Engineer: The surface this nanobody covers is a stretch of strands and an adjoining loop on a Pseudomonas TonB family protein.

The target is: MQWFALVVSVVFSTMGWASEGFPIAQKNPKPVYSKVLVRAGITGNVVVAFTAHSDGSVSKVRVRQSDHPELARASTDAVRQWRYQPWSVSDDTPAEVEVVAPMAFRLYSDLPEGLNEWLKTVKCREITESLRDIADYAWVDSDVFYKTRGYLLSADSTAHMPNEQRLDLISKLNRRASDIVRECRNSPISKFSRHLPADIRKLL

The starting binder is: QLQLVESGGGLVQAGGSMRLSCAASRNIDDMPMGWHRQAPGKQRELVAKIMFEITQYADSVKGRFTISRDNTKNTVYLQMNSLKVEDTAVYYCAALDFFKQKEYWGQGTQVTVSS

How do they meet?

Analyst: Every structure and effect on binding here is computed, not measured. Numbering is sequential along each chain, with no antibody scheme. In the binder's CDR2, F52 rests on target V47, R64 and V100, and E53 forms a salt bridge with target R64. In CDR3, F98 lies against target V10, F12 and P102, while F99 covers target N45, V47, P102, M103 and A104. Each step mutates the template, meaning the best binder so far.

Engineer: Should M33A+F52I+Q56I be considered a gain-of-binding variant?

Analyst: No, it is predicted to lose binding. Binder M33 and Q56 have no steady target contact, whereas F52I removes a ring from the interface. The variant has no reliable placement, and the mutations' effects cannot be separated.

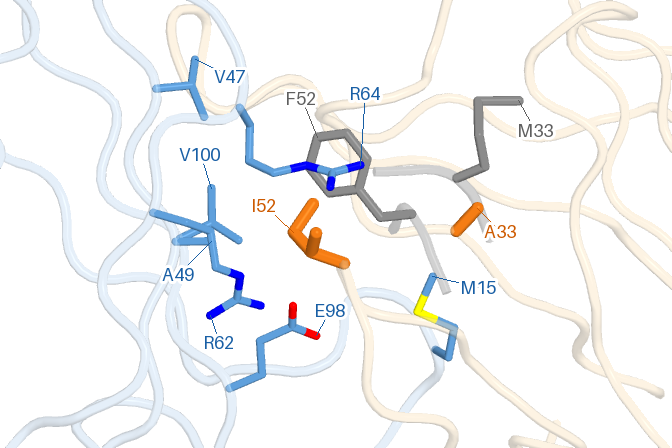
F52I and M33A with target M15, V47, R64 and V100, showing old side chains in gray, new ones in orange and target residues in blue. Each close-up shows one of several predicted models, with close polar atoms joined by dashes; the text goes by what most predictions agree on, which may be fewer bonds.

Engineer: Would L96I hurt the binder's grip?

Analyst: No, predicted binding holds steady. Isoleucine at this CDR3 position reaches target W17, where leucine has no consistent contact, but that brings no clear benefit. The template stays.

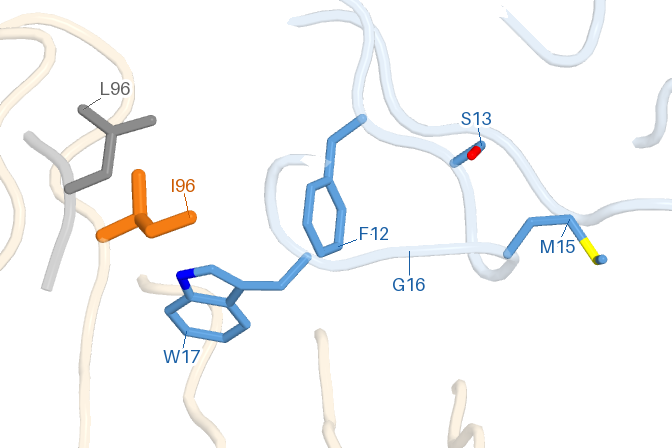
L96I with target F12, M15 and W17.

Engineer: Does Q56G tend to improve or spoil binding?

Analyst: Neither, in the predictions. The CDR2 glutamine has no stable partner to lose, and glycine only grazes target W17. It is not kept.

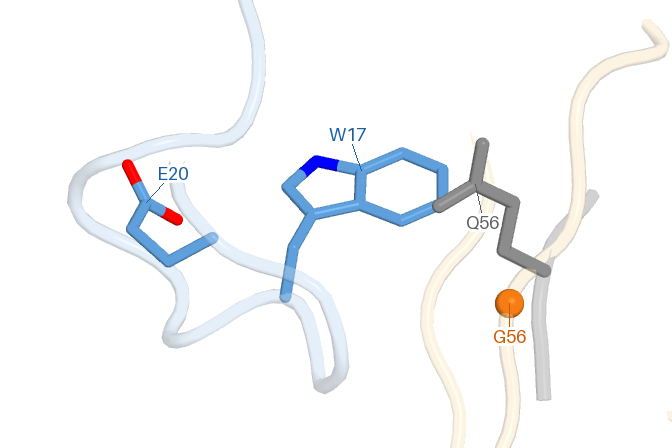
Q56G with target W17 and E20.

Engineer: Would P32S+F52M+L96T be worth keeping?

Analyst: No, computed binding declines, and the pose becomes uncertain. Of these binder residues, only F52 steadily touches the target beforehand. Flexible methionine may replace its flat ring poorly, though this step does not isolate that.

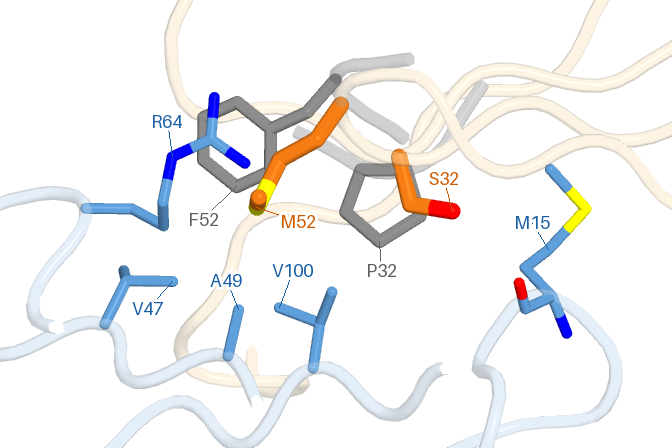
F52M and P32S laid onto the template's pose, with target M15, V47, R64 and V100.

Engineer: Does M51W+I54V+F98L count as a gain?

Analyst: No, it is a predicted loss, with no dependable pose. Binder M51 normally meets target V100, binder I54 meets target E98, and binder F98 covers the patch around target V10. All change size together, so the cause is unclear.

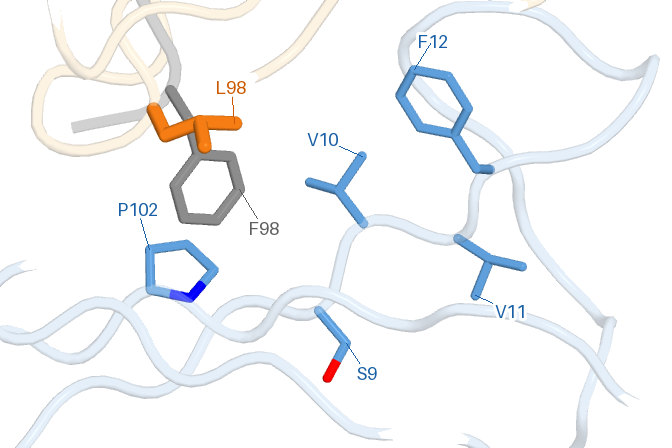
F98L with target V10, F12 and P102.

Engineer: Would I50T+E53R+F98M weaken the grip?

Analyst: No, binding is expected to hold, and the template is unchanged. Binder position 50 makes no steady contact either way. E53R trades the salt bridge for a like charge beside target R64, and binder F52 loses its packing there. F98M keeps target F12 and P102 but gives up V10. The contacts do not explain why this is tolerated.

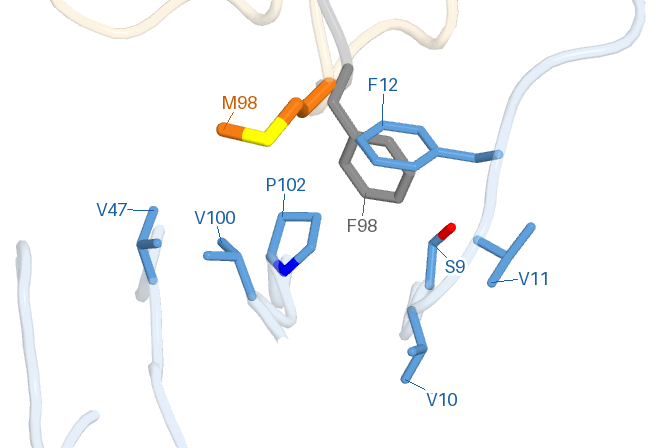
F98M with target V10, F12 and P102.

Engineer: Does D30L+F52I+L96F improve binding or spoil it?

Analyst: It tends to spoil modelled binding, leaving no trustworthy pose. Binder D30, in CDR1, only brushes target Q65, and binder L96 has no firm contact. Losing the F52 ring is a plausible but unproven cause.

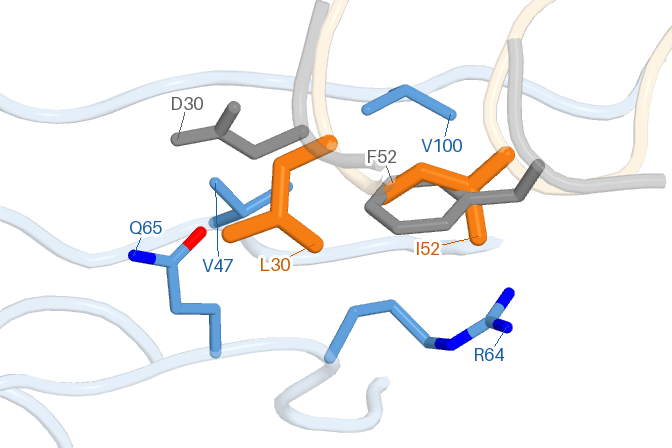
F52I and D30L laid onto the template's pose, with target V47, R64, Q65 and V100.

Engineer: If F52Q+A95V+Q101I were adopted, would it be worth keeping?

Analyst: No, predicted binding falls and the placement is unresolved. In CDR3, A95 lacks a steady contact and Q101 just skims target V8. F52Q puts a polar amide where a ring covers target valines, which may contribute.

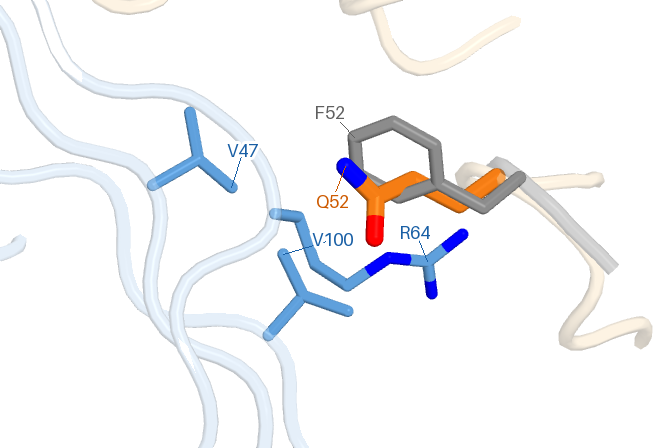
F52Q laid onto the template's pose, with target V47, R64 and V100.

Engineer: Is F52L+I54V+Q56N a gain-of-binding variant?

Analyst: No, it loses computed binding and has no settled pose. All these CDR2 side chains shrink, including those against target V47 and E98. Staying hydrophobic at binder positions 52 and 54 is apparently insufficient in this combination.

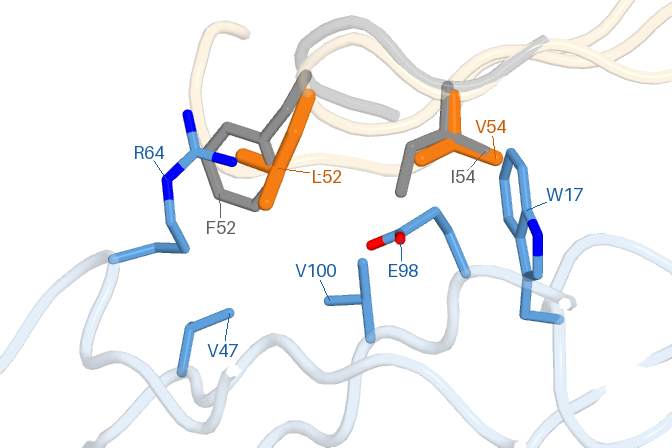
F52L and I54V laid onto the template's pose, with target V47, R64, E98 and V100.

Engineer: Would F52K alone hurt the grip?

Analyst: Yes, it is predicted to weaken binding, and here position 52 is isolated. Phenylalanine offers a broad nonpolar face to target V47, R64 and V100, whereas lysine would bring positive charge beside the arginine. No reliable pose remains to distinguish lost packing from repulsion.

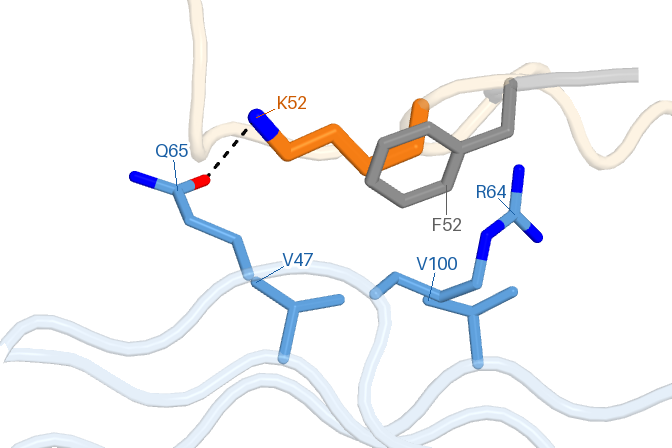
F52K with target V47, R64, Q65 and V100.

Engineer: Does F99L tend to help or spoil binding?

Analyst: It spoils predicted binding, and the binder cannot be placed with confidence. Phenylalanine spans target N45 and V47 on one strand and P102 through A104 on another. Leucine is also hydrophobic, so the ring's size and flatness probably matter.

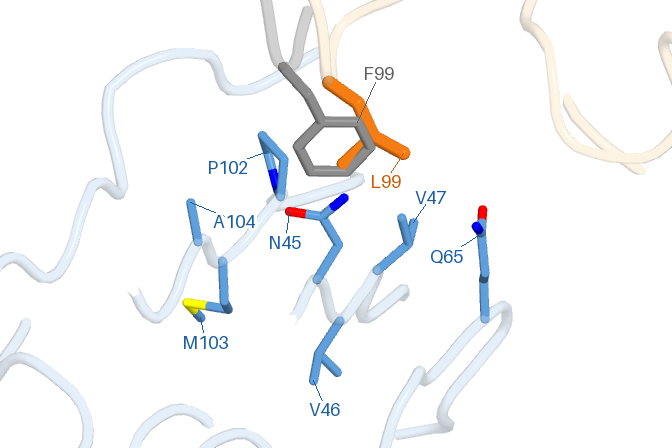
F99L with target N45, V47, P102, M103 and A104.

Engineer: Would A95V be worth keeping by itself?

Analyst: Not especially; computed binding barely changes, so it is left out. Valine adds a glancing contact with target M15. Binder E53 gains a salt bridge to target R62, while binder K49 loses its hydrogen bond to the target's G16 backbone. These may cancel.

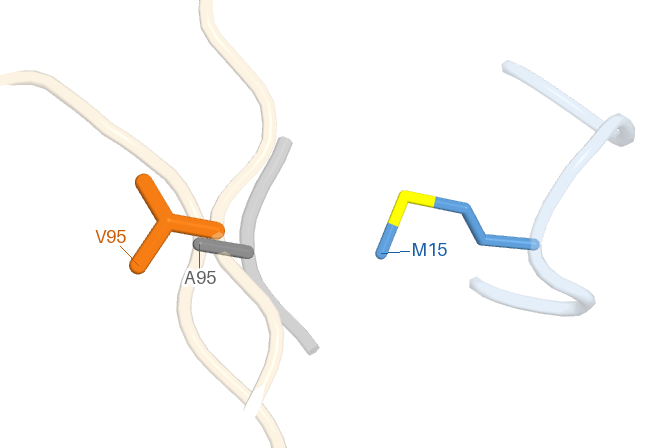
A95V with target M15.

Engineer: Should E53Y+L96I+F99Y be considered a gain?

Analyst: No, modelled binding drops, with no convincing pose. E53Y removes the charge that pairs with target R64, and F99Y adds a hydroxyl at a largely nonpolar patch. L96I is neutral alone, which casts suspicion on the other two without deciding between them.

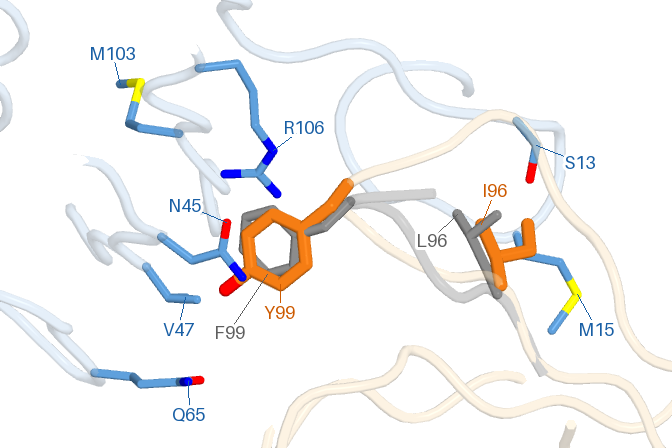
F99Y and L96I laid onto the template's pose, with target M15, N45, V47 and M103.

Engineer: Would D30F+P32L+I54V hurt the grip?

Analyst: No, it improves predicted binding and becomes the template. In CDR1, F30 rests against target Q65, which aspartate only brushes, and L32 reaches target W17 and A18, where proline has no steady contact. Binder V54 keeps target E98 and adds V100, and binder E53 gains a salt bridge to target R62. Broader nonpolar coverage may explain the gain, but no single mutation can be credited.

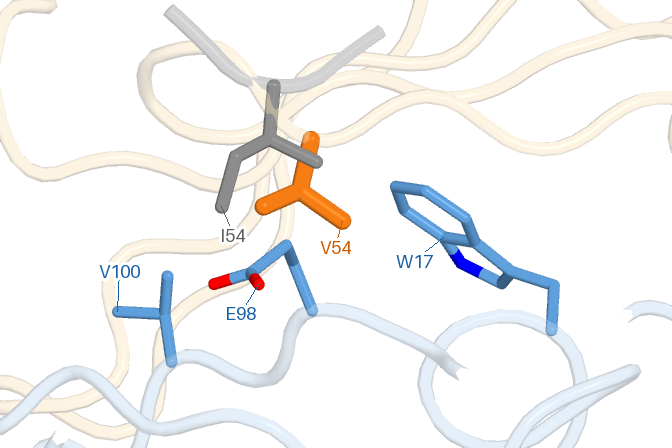
I54V with target W17, E98 and V100.

Engineer: Does L96R tend to improve or spoil binding on that template?

Analyst: It improves computed binding and is carried forward. Binder L96 now lies against target W17, and arginine keeps only a faint contact there. However, binder Q56 gains packing and a backbone hydrogen bond with target S13. The benefit may be indirect, through the way the target loop settles.

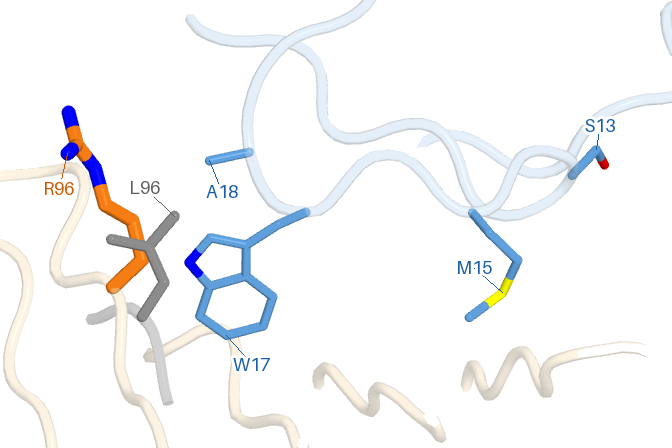
L96R with target S13, M15, W17 and A18.

Engineer: If I28V were adopted, would it be worth keeping?

Analyst: Yes, predicted binding improves, and it joins the template. Neither side chain at this CDR1 position steadily touches the target, so the contacts leave the gain unexplained.

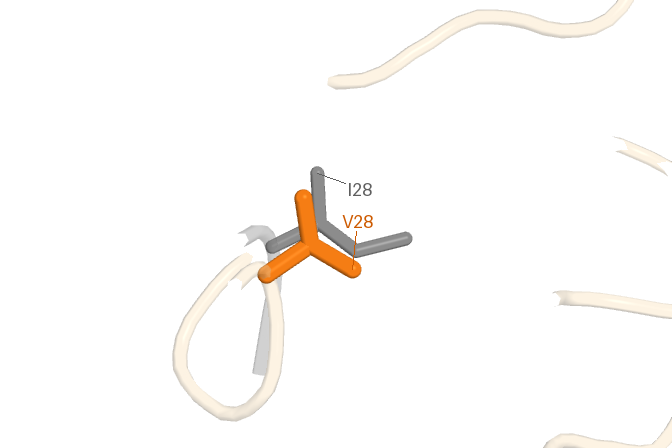
I28V, with no target residue close enough to draw.

Engineer: Is F52Y+Y57H+F99R a gain-of-binding variant?

Analyst: No, it suffers a large predicted loss. Binder R99 gives up the ring's packing and sits near the like-charged target R106. Binder F52 touches target V47, R64 and Q65 in this template, and tyrosine loses R64. Binder position 57 grazes target M15 either way. The binder also loses E53's bridge to target R62 and V54's contact with target E98, although its F30 reaches target N45 and its Q56 bonds to the target's F12 backbone. F99R is a likely contributor, but is not isolated.

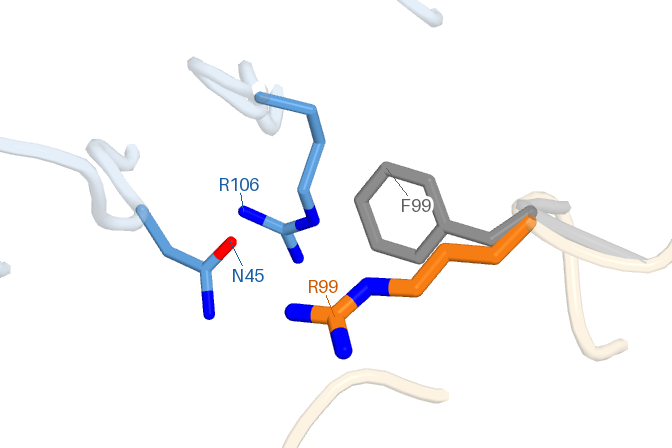
F99R with target N45 and R106, the old binder laid onto the new pose.

Engineer: Would M33V hurt the grip?

Analyst: No, modelled binding holds steady, and the template stays. Both CDR1 side chains only skim target W17. Binder A58 gains contact with target M15, perhaps offsetting the packing lost between binder L32 and target A18, and between binder K49 and target W17.

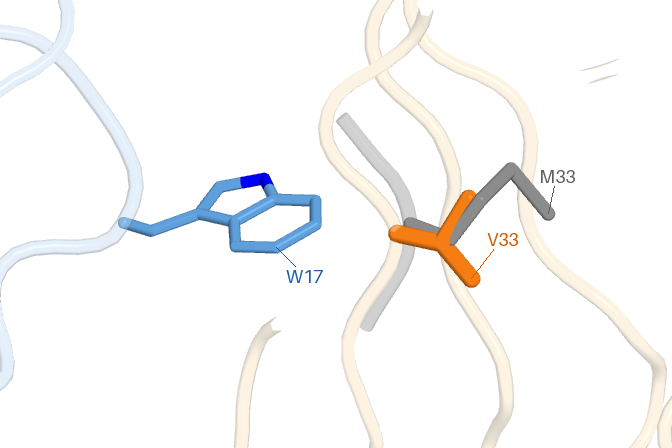
M33V with target W17.

Engineer: Which design comes out best overall?

Analyst: The one carrying I28V+D30F+P32L+I54V+L96R, which has a confidently modelled interface and is predicted to bind far better than the start.

Its sequence is: QLQLVESGGGLVQAGGSMRLSCAASRNVDFMLMGWHRQAPGKQRELVAKIMFEVTQYADSVKGRFTISRDNTKNTVYLQMNSLKVEDTAVYYCAARDFFKQKEYWGQGTQVTVSS

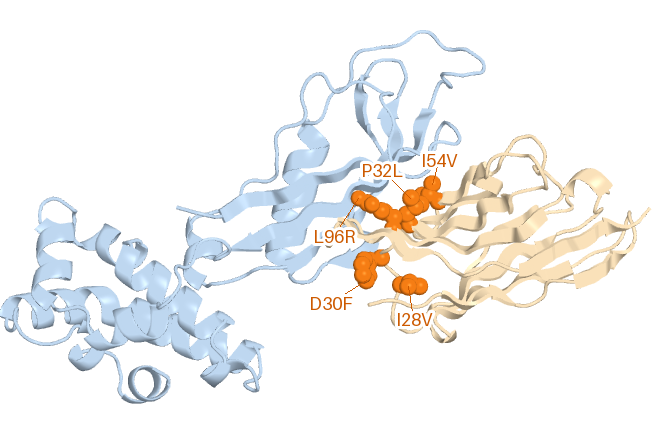
The whole final complex, with the target pale blue, the binder pale orange and side chains that differ from the start as orange spheres.

Engineer: What does this target want from a binder?

Analyst: The predictions favor phenylalanine at binder positions 52 and 99, both meeting the strand surface at target V47. Around them, nonpolar binder residues M51, V54 and F98 cover the patch formed by target V10, F12, V100 and P102.

At the target loop, the favored design surrounds W17 with binder L32, A94 and framework residues H36 and L46, while binder E103 hydrogen-bonds to it. Binder K49 and Q56 supply polar side chains that bond to the target backbone. Arginine at binder position 96 and valine at 28 are also favored, without much direct contact. Binder E53 complements target R62 and R64, though its charge reversal is tolerated in one combination.

The predictions argue against replacing either key phenylalanine. Every variant that does so fares worse, including F52K and F99L alone, so they favor keeping those rings and extending the packing around them.